# Side-chain recognition at the surface of a SnoaL-like domain

A methionine in a loop gives this site on a SnoaL-like domain-containing protein a greasy patch among mostly polar neighbors. The starting binder is a helical miniprotein of 88 residues. All complexes here are modeled, and all binding outcomes are predictions drawn from them, not measurements.

Target: MTSGDFRRAAHVDFSLQEMADRVAIRELVDAYAYCADRRDANSQMALFTEDTDFQVYMDASSSQPAQHIQGRAALAPVFDELNVYEATMHFNGQSSTMLDGQNATGITYCLAHHLKVEGTRRSLMIAAIRYLDTFVKQDGVWYFSQRKLMVDWTETRALVTE

Starting binder: SRRRRRMQRLARRLIEALRDVYEEHGLNEQYFKYLKHRINELADNGDRFTPEQIINKVERIVQAFPMKLSTQDELEELLEELLREFGQ

A model of the two together, with the target as the first chain:
Amino acid sequence: MTSGDFRRAAHVDFSLQEMADRVAIRELVDAYAYCADRRDANSQMALFTEDTDFQVYMDASSSQPAQHIQGRAALAPVFDELNVYEATMHFNGQSSTMLDGQNATGITYCLAHHLKVEGTRRSLMIAAIRYLDTFVKQDGVWYFSQRKLMVDWTETRALVTE
Amino acid sequence: SRRRRRMQRLARRLIEALRDVYEEHGLNEQYFKYLKHRINELADNGDRFTPEQIINKVERIVQAFPMKLSTQDELEELLEELLREFGQ
């Protein structure tokens, strides 16, 4: 928990503008998952600012990210790596947002399911993810200015053939 | 110490095997660099981990990185061979 009281947001009447901002941020967070699962890397990268910062951590005990991508233009090829999977489902769960005018931070939980299929073989990997996000509103539109993808654990299993 | 030398030998064998597969299949170099760094970290702290624990942690990370199942199978077979060698 950072500065600012997490529970204050839950107990305070939101202005119409603040409610709209919170809905838009939730839609942005869900749009990332939607684009990923559709393999629409170009739409997915467009959710980020031009000078955005994107980091992936595969190990909670490591201080260094497994990937560190600077700038929107570099994101689509990274997102395209999901093309090795037959299907994915990024199921977003609880999400908490701290709004401050034209800026915001947030934490979102996600169970990301990844299905690989080669011939008759099917393999499912589930990643338990926390996204630590920074958002900015530019010309009335909310964007990710930073996304840190934290993989807390994974589970992999072979699936029975269909 | 003998344990330290064993762990450093394990690290070299892991990194060599991973490099060969990543180069052969044209896989993302950034993932290999991360694995290399992580393996060296684990081996340098070898008093906290057995060879089996290091190999198993590498396997779990490999399973989370994007690659074809056949490539993943190849890596897992190599890791299993190292487990038999160092898991005594």
């Amino acid at each position: 928990m950072t500065s600012g009281d997490f529970r204050r947001a839950a107990h305070v009447d939101f202005s119409l503008q603040e409610m709209a901002d919170r809905v838009a941020i939730r839609e942005l967070v869900d749009a990332y998952a939607y684009c990923a699962d559709r393999r629409d890397a170009n739409s997915q990268m467009a959710l980020f600012t031009e000078d955005t910062d994107f980091q992936v951590y595969m190990d909670a005990s490591s201080s260094q990210p497994a990937q560190h991508i600077q700038g929107r233009a570099a994101l689509a090829p990274v997102f395209d790596e999901l093309n090795v999977y037959e299907a994915t489902m990024h199921f977003n769960g609880q999400s908490s947002t701290m709004l401050d005018g034209q800026n915001a931070t947030g934490i979102t939980y996600c169970l990301a399911h990844h299905l690989k299929v080669e011939g008759t073989r099917r393999s499912l990997m589930i990643a338990a993810i926390r996204y630590l996000d920074t958002f900015v509103k530019q010309d009335g539109v909310w964007y990710f200015s930073q996304r840190k993808l934290m993989v807390d654990w994974t589970e992999t299993r072979a699936l029975v053939t269909e | 110490s003998r344990r330290r030398r064993r762990m450093q030998r394990l690290a070299r064998r892991l990194i060599e095997a991973l490099r060969d597969v990543y180069e052969e299949h044209g896989l993302n170099e950034q993932y290999f660099k991360y694995l290399k760094h992580r393996i060296n970290e684990l081996a340098d702290n070898g008093d906290r981990f057995t060879p089996e624990q290091i190999i198993n942690k590498v396997e779990r990370i490999v399973q989370a990185f994007p690659m074809k199942l056949s490539t993943q199978d190849e890596l897992e077979e190599l890791l299993e061979e190292l487990l038999r060698e160092f898991g005594q």

Each design alters the parent sequence, the best binder up to that point, and every substitution is in the binder.

## Asparagine 28 to leucine, arginine 38 to glutamine, lysine 68 to glutamate, glutamine 72 to valine

Asn28 hydrogen-bonds to target Glu81, and Gln72 to target Lys116. Arg38 bonds to target Ser61 and forms a salt bridge with Asp59, while Lys68 grazes target Glu118. With these substitutions, predicted binding comes out far weaker. No reliable complex emerges, perhaps because several polar links go at once.

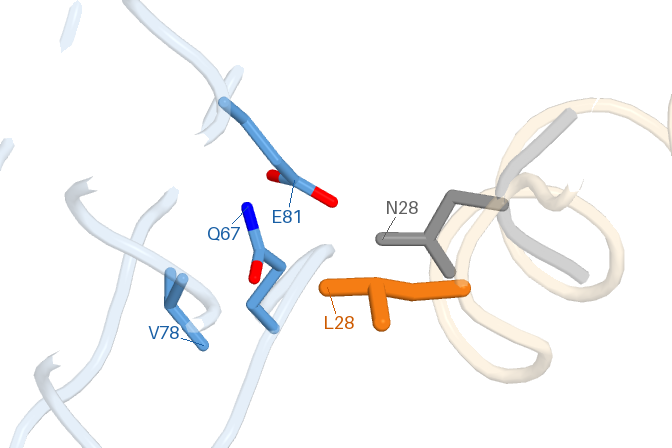
Asparagine 28 to leucine, overlaid on the parent pose near target Gln67, Val78 and Glu81, with the old side chain gray, the new orange and the target blue. Only one of the repeated predictions is pictured each time, with dashes for its possible hydrogen bonds; only those that persist from model to model count as bonds in the text.

## Glutamine 30 to isoleucine, arginine 38 to serine, glutamine 63 to histidine, methionine 67 to glutamate

Gln30 brushes target Ala66, and Gln63 target Met125 and Thr156. Arg38 pairs with target Asp59, and the Met67 backbone bonds to target Lys116. Computed affinity worsens sharply. The pose is uncertain; serine is probably too short to replace arginine, though any of these substitutions could contribute.

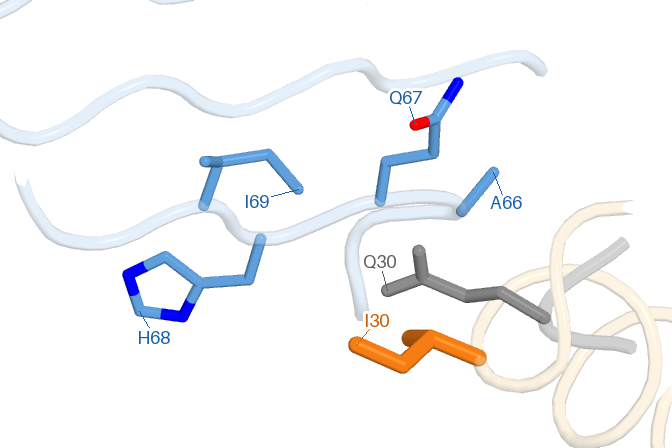
Glutamine 30 to isoleucine, overlaid on the parent pose near target Ala66, Gln67 and His68.

## Phenylalanine 65 to glutamate, serine 70 to lysine

Phe65 rests against target Met58, and Ser70 bonds to target Glu118 through backbone and side chain. In the presence of this pair, modeled binding appears greatly diminished. No dependable pose is found. A charge beside the nonpolar methionine may be costly.

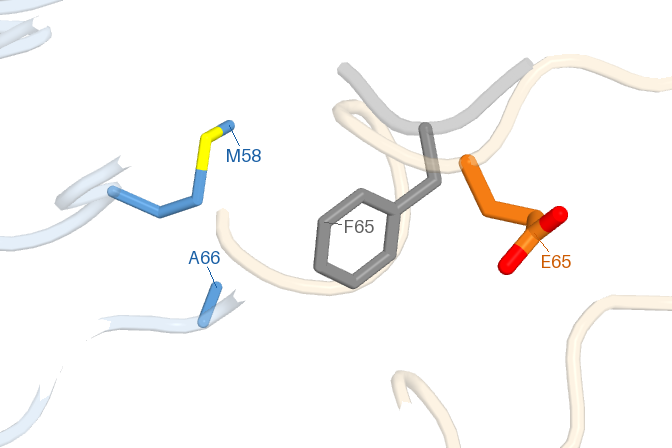
Phenylalanine 65 to glutamate, overlaid on the parent pose near target Met58 and Ala66.

## Tyrosine 34 to arginine, histidine 37 to threonine, lysine 68 to glutamine, serine 70 to tyrosine

Tyr34 covers target Met58, Pro65 and Ala66, and His37 meets target Gln64. Lys68 and Ser70 adjoin target Glu118. According to the prediction, this design is far worse at holding the target. Its placement is unresolved, but arginine seems a poor cover for a nonpolar patch.

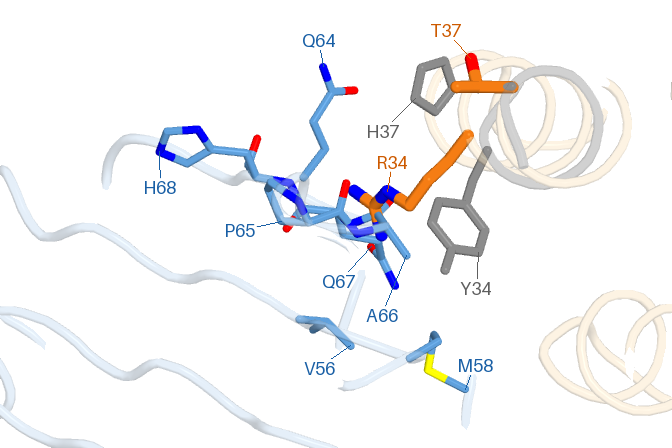
Tyrosine 34 to arginine and histidine 37 to threonine, overlaid on the parent pose near target Met58, Gln64 and Pro65.

## Glutamine 63 to threonine, methionine 67 to isoleucine, lysine 68 to arginine, leucine 69 to arginine

Gln63 and Lys68 make glancing contacts, and the Met67 backbone binds target Lys116. Leu69 nestles among target Lys116, Glu118, Arg121 and Ser123. Predicted binding comes out weaker than for the parent sequence. The pose is doubtful, though Arg69 would plausibly be repelled by the two basic residues.

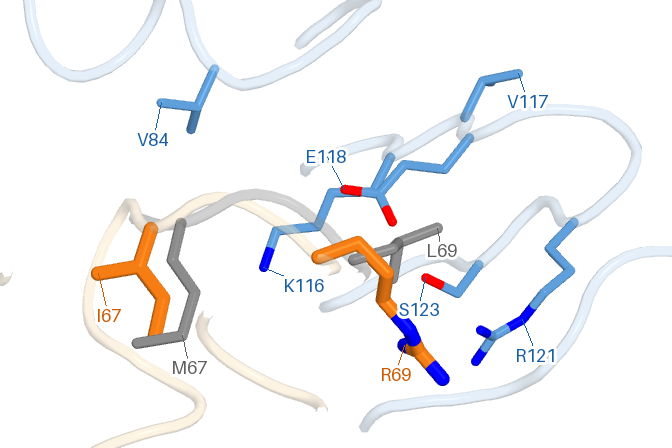
Leucine 69 to arginine and methionine 67 to isoleucine near target Val84, Lys116, Glu118 and Arg121.

## Glutamine 30 to methionine, tyrosine 31 to arginine, leucine 69 and serine 70 to aspartate

Gln30 skims target Ala66, while Tyr31 lies against target Gln67 and Glu81 and bonds to both. Leu69 and Ser70 hold target Glu118. Expected affinity falls steeply, and no credible complex forms. The aspartates may repel Glu118, and losing the tyrosine ring could add to the cost.

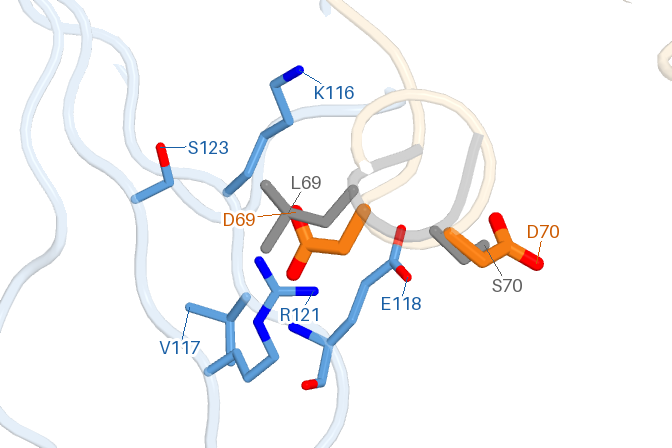
Leucine 69 and serine 70 to aspartate, overlaid on the parent pose near target Lys116, Glu118 and Arg121.

## Tyrosine 34 to tryptophan

Tyr34, in the second helix, lies over target Met58, Pro65 and Ala66. With tryptophan present, modeled binding appears greatly enhanced, and this design becomes the parent sequence.

Trp34 keeps those contacts, reaches target Asp59 and Gln64, and bonds to the Gln64 backbone. Binder Tyr31 now also meets Met58 and Ala66, although His37 leaves Gln64. The larger indole probably covers the patch more fully while offering its NH to the loop.

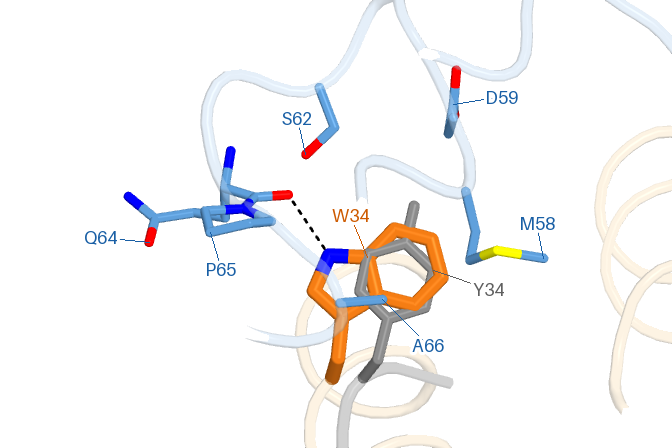
Tyrosine 34 to tryptophan near target Met58, Gln64, Pro65 and Ala66.

## Arginine 60 to leucine, glutamine 63 to tryptophan

In the third helix, Arg60 grazes target Thr154, and Gln63 now bonds to target Thr156. The prediction makes this design worse at holding the target.

Leu60 gains a backbone bond to Thr154, but Trp63 only brushes the target, and binder Ser70 loses a bond to Glu118. The new ring seems to trade a polar link for little packing.

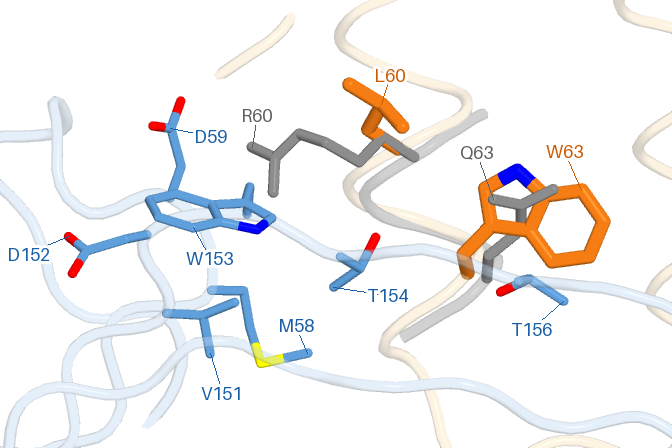
Glutamine 63 to tryptophan and arginine 60 to leucine near target Trp153, Thr154 and Thr156.

## Arginine 38 to tyrosine, phenylalanine 65 to methionine

Arg38 engages target Asp59, Ser61 and Ser62, and Phe65 leans on target Met58. With both substitutions, predicted binding comes out far stronger, giving a new parent sequence.

Tyr38 lies against Asp59 and hydrogen-bonds to it, so the salt bridge is evidently dispensable. The Met65 backbone bonds to target Lys116, while binder Trp34 and His37 gain bonds to target Ser62 and Ser63, respectively. The fit may be closer overall, but neither substitution can be credited alone.

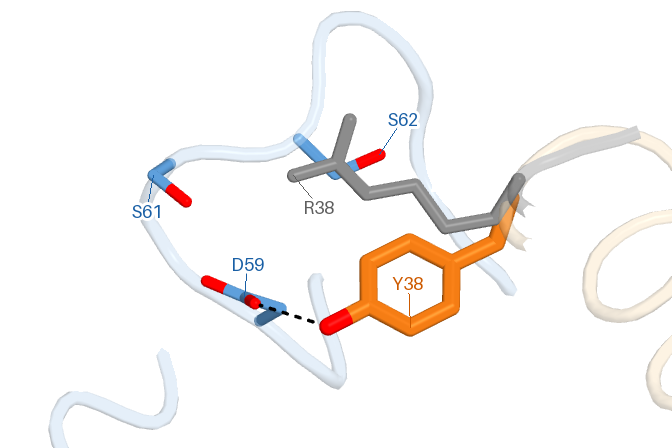
Arginine 38 to tyrosine near target Asp59, Ser61 and Ser62.

## Isoleucine 61 to valine

Ile61 touches target Met58. Computed affinity is roughly maintained, and the parent sequence stays. Valine keeps the contact, suggesting that the extra carbon matters little. Binder Glu41 gains bonds to target Ser62 and Ser63 without evident benefit.

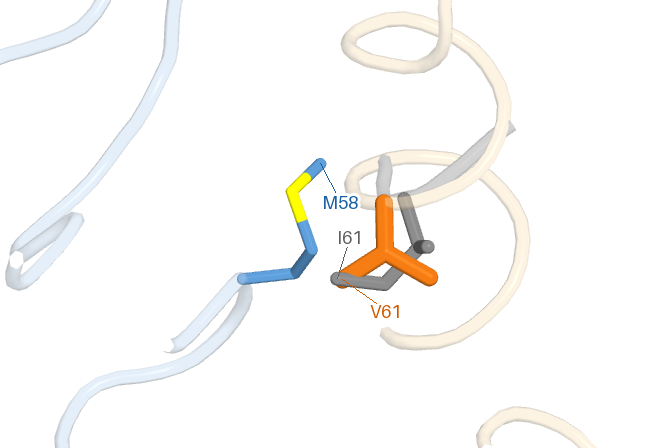
Isoleucine 61 to valine beside target Met58.

## Leucine 78 to alanine

Leu78, in the fourth helix, has no lasting contact with the target. In the presence of alanine, modeled binding appears unaffected, probably because it too lies outside the interface. The substitution is not kept.

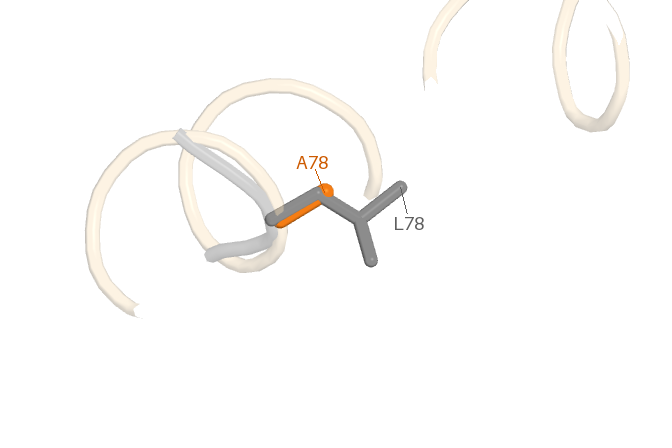
Leucine 78 to alanine, with no target residue near enough to draw.

## Asparagine 28 to aspartate, glutamine 30 to asparagine, glutamate 41 to leucine, methionine 67 to alanine

Asn28 bonds to target Glu81, Glu41 to target Ser63, and the Met67 backbone to target Lys116. Gln30 skims the target strand around His68. According to the prediction, this design holds the target far less well. No trustworthy pose results; Asp28 may repel Glu81, and Leu41 has no polar group for the serine.

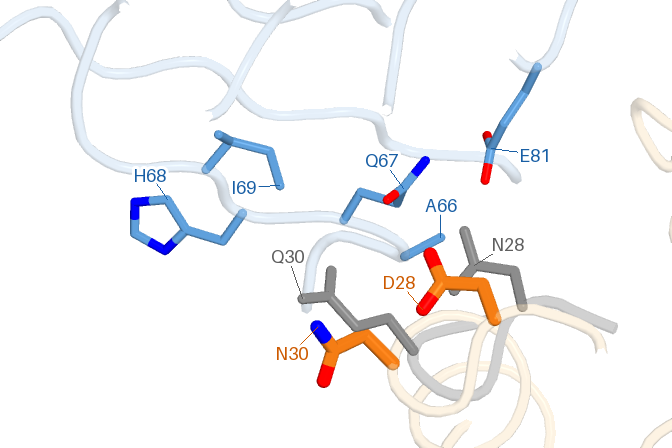
Glutamine 30 to asparagine and asparagine 28 to aspartate, overlaid on the parent pose near target Gln67, His68 and Glu81.

## Tyrosine 22 to phenylalanine, arginine 60 to asparagine

Tyr22 makes no steady target contact, and Arg60 just reaches target Thr154. Predicted binding comes out about equal to that of the parent sequence, which is retained. The new residues are just as peripheral, which likely explains the tolerance.

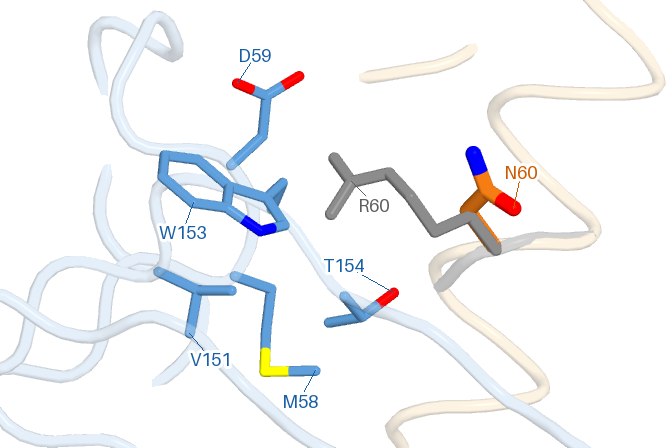
Arginine 60 to asparagine near target Asp59, Trp153 and Thr154.

## Arginine 13 to glutamate, glutamate 59 to isoleucine, arginine 60 to asparagine, methionine 67 to isoleucine

Binder Arg13 and Glu59 have no steady target contacts, Arg60 grazes target Thr154, and the Met67 backbone binds target Lys116. Computed affinity improves, and all four substitutions enter the parent sequence.

Their contacts are unchanged. Binder Glu41 adds bonds to target Ser62 and Ser63, but these also appeared with Val61, to no advantage. The contacts leave this gain unexplained.

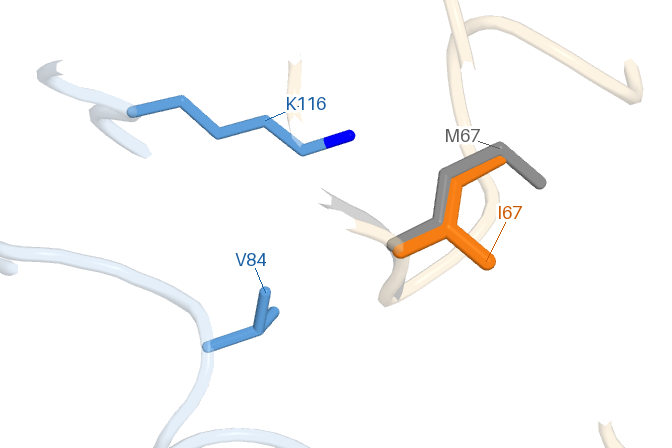
Methionine 67 to isoleucine near target Val84 and Lys116.

## Tryptophan 34 to leucine, alanine 64 to tryptophan, methionine 65 to leucine, proline 66 to asparagine

Trp34 spans the target's Met58 loop, and Ala64 abuts target Met125. The Met65 backbone bonds to target Tyr85 and Lys116, and Pro66 rests on target Glu81. With these substitutions, modeled binding appears greatly diminished. No convincing pose remains. Leucine lacks the indole's breadth and NH, and Trp64 may crowd Met125.

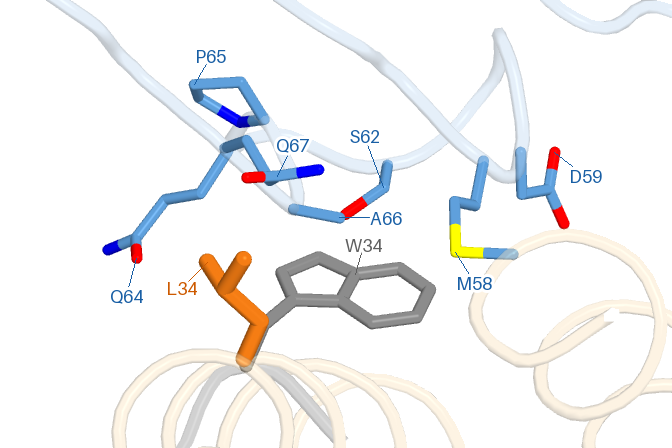
Tryptophan 34 to leucine, overlaid on the parent pose near target Met58, Ser62, Gln64 and Pro65.

## What the target asks of a binder

The best design, predicted to bind far better than the start, carries Glu13, Trp34, Tyr38, Ile59, Asn60, Met65 and Ile67.

Final binder: SRRRRRMQRLARELIEALRDVYEEHGLNEQYFKWLKHYINELADNGDRFTPEQIINKVINIVQAMPIKLSTQDELEELLEELLREFGQ

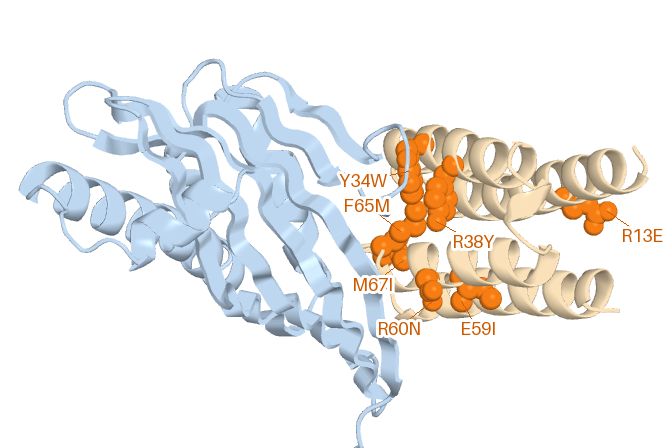
The final complex, with the target pale blue, the binder pale orange and the substituted side chains as orange spheres.

The predictions most clearly favor tryptophan at binder position 34, covering target Met58, Pro65 and Ala66 while bonding to the loop. Tyr38 and Met65 are favored as a pair, and either isoleucine or valine suits position 61. The best model also keeps Asn28 and Tyr31 at target Glu81, and polar His37 and Glu41 at the loop serines.

Around target Lys116, Glu118 and Arg121, it uses backbone bonds from binder positions 65, 67, 69 and 70, a nonpolar Leu69, a hydrogen bond from Gln72 and a salt bridge from Asp73.

The predictions discourage new charges at positions 28, 31, 34, 65, 69 and 70, and bulky rings at 63 and 64, although these substitutions appear only in combinations and their individual costs are unknown.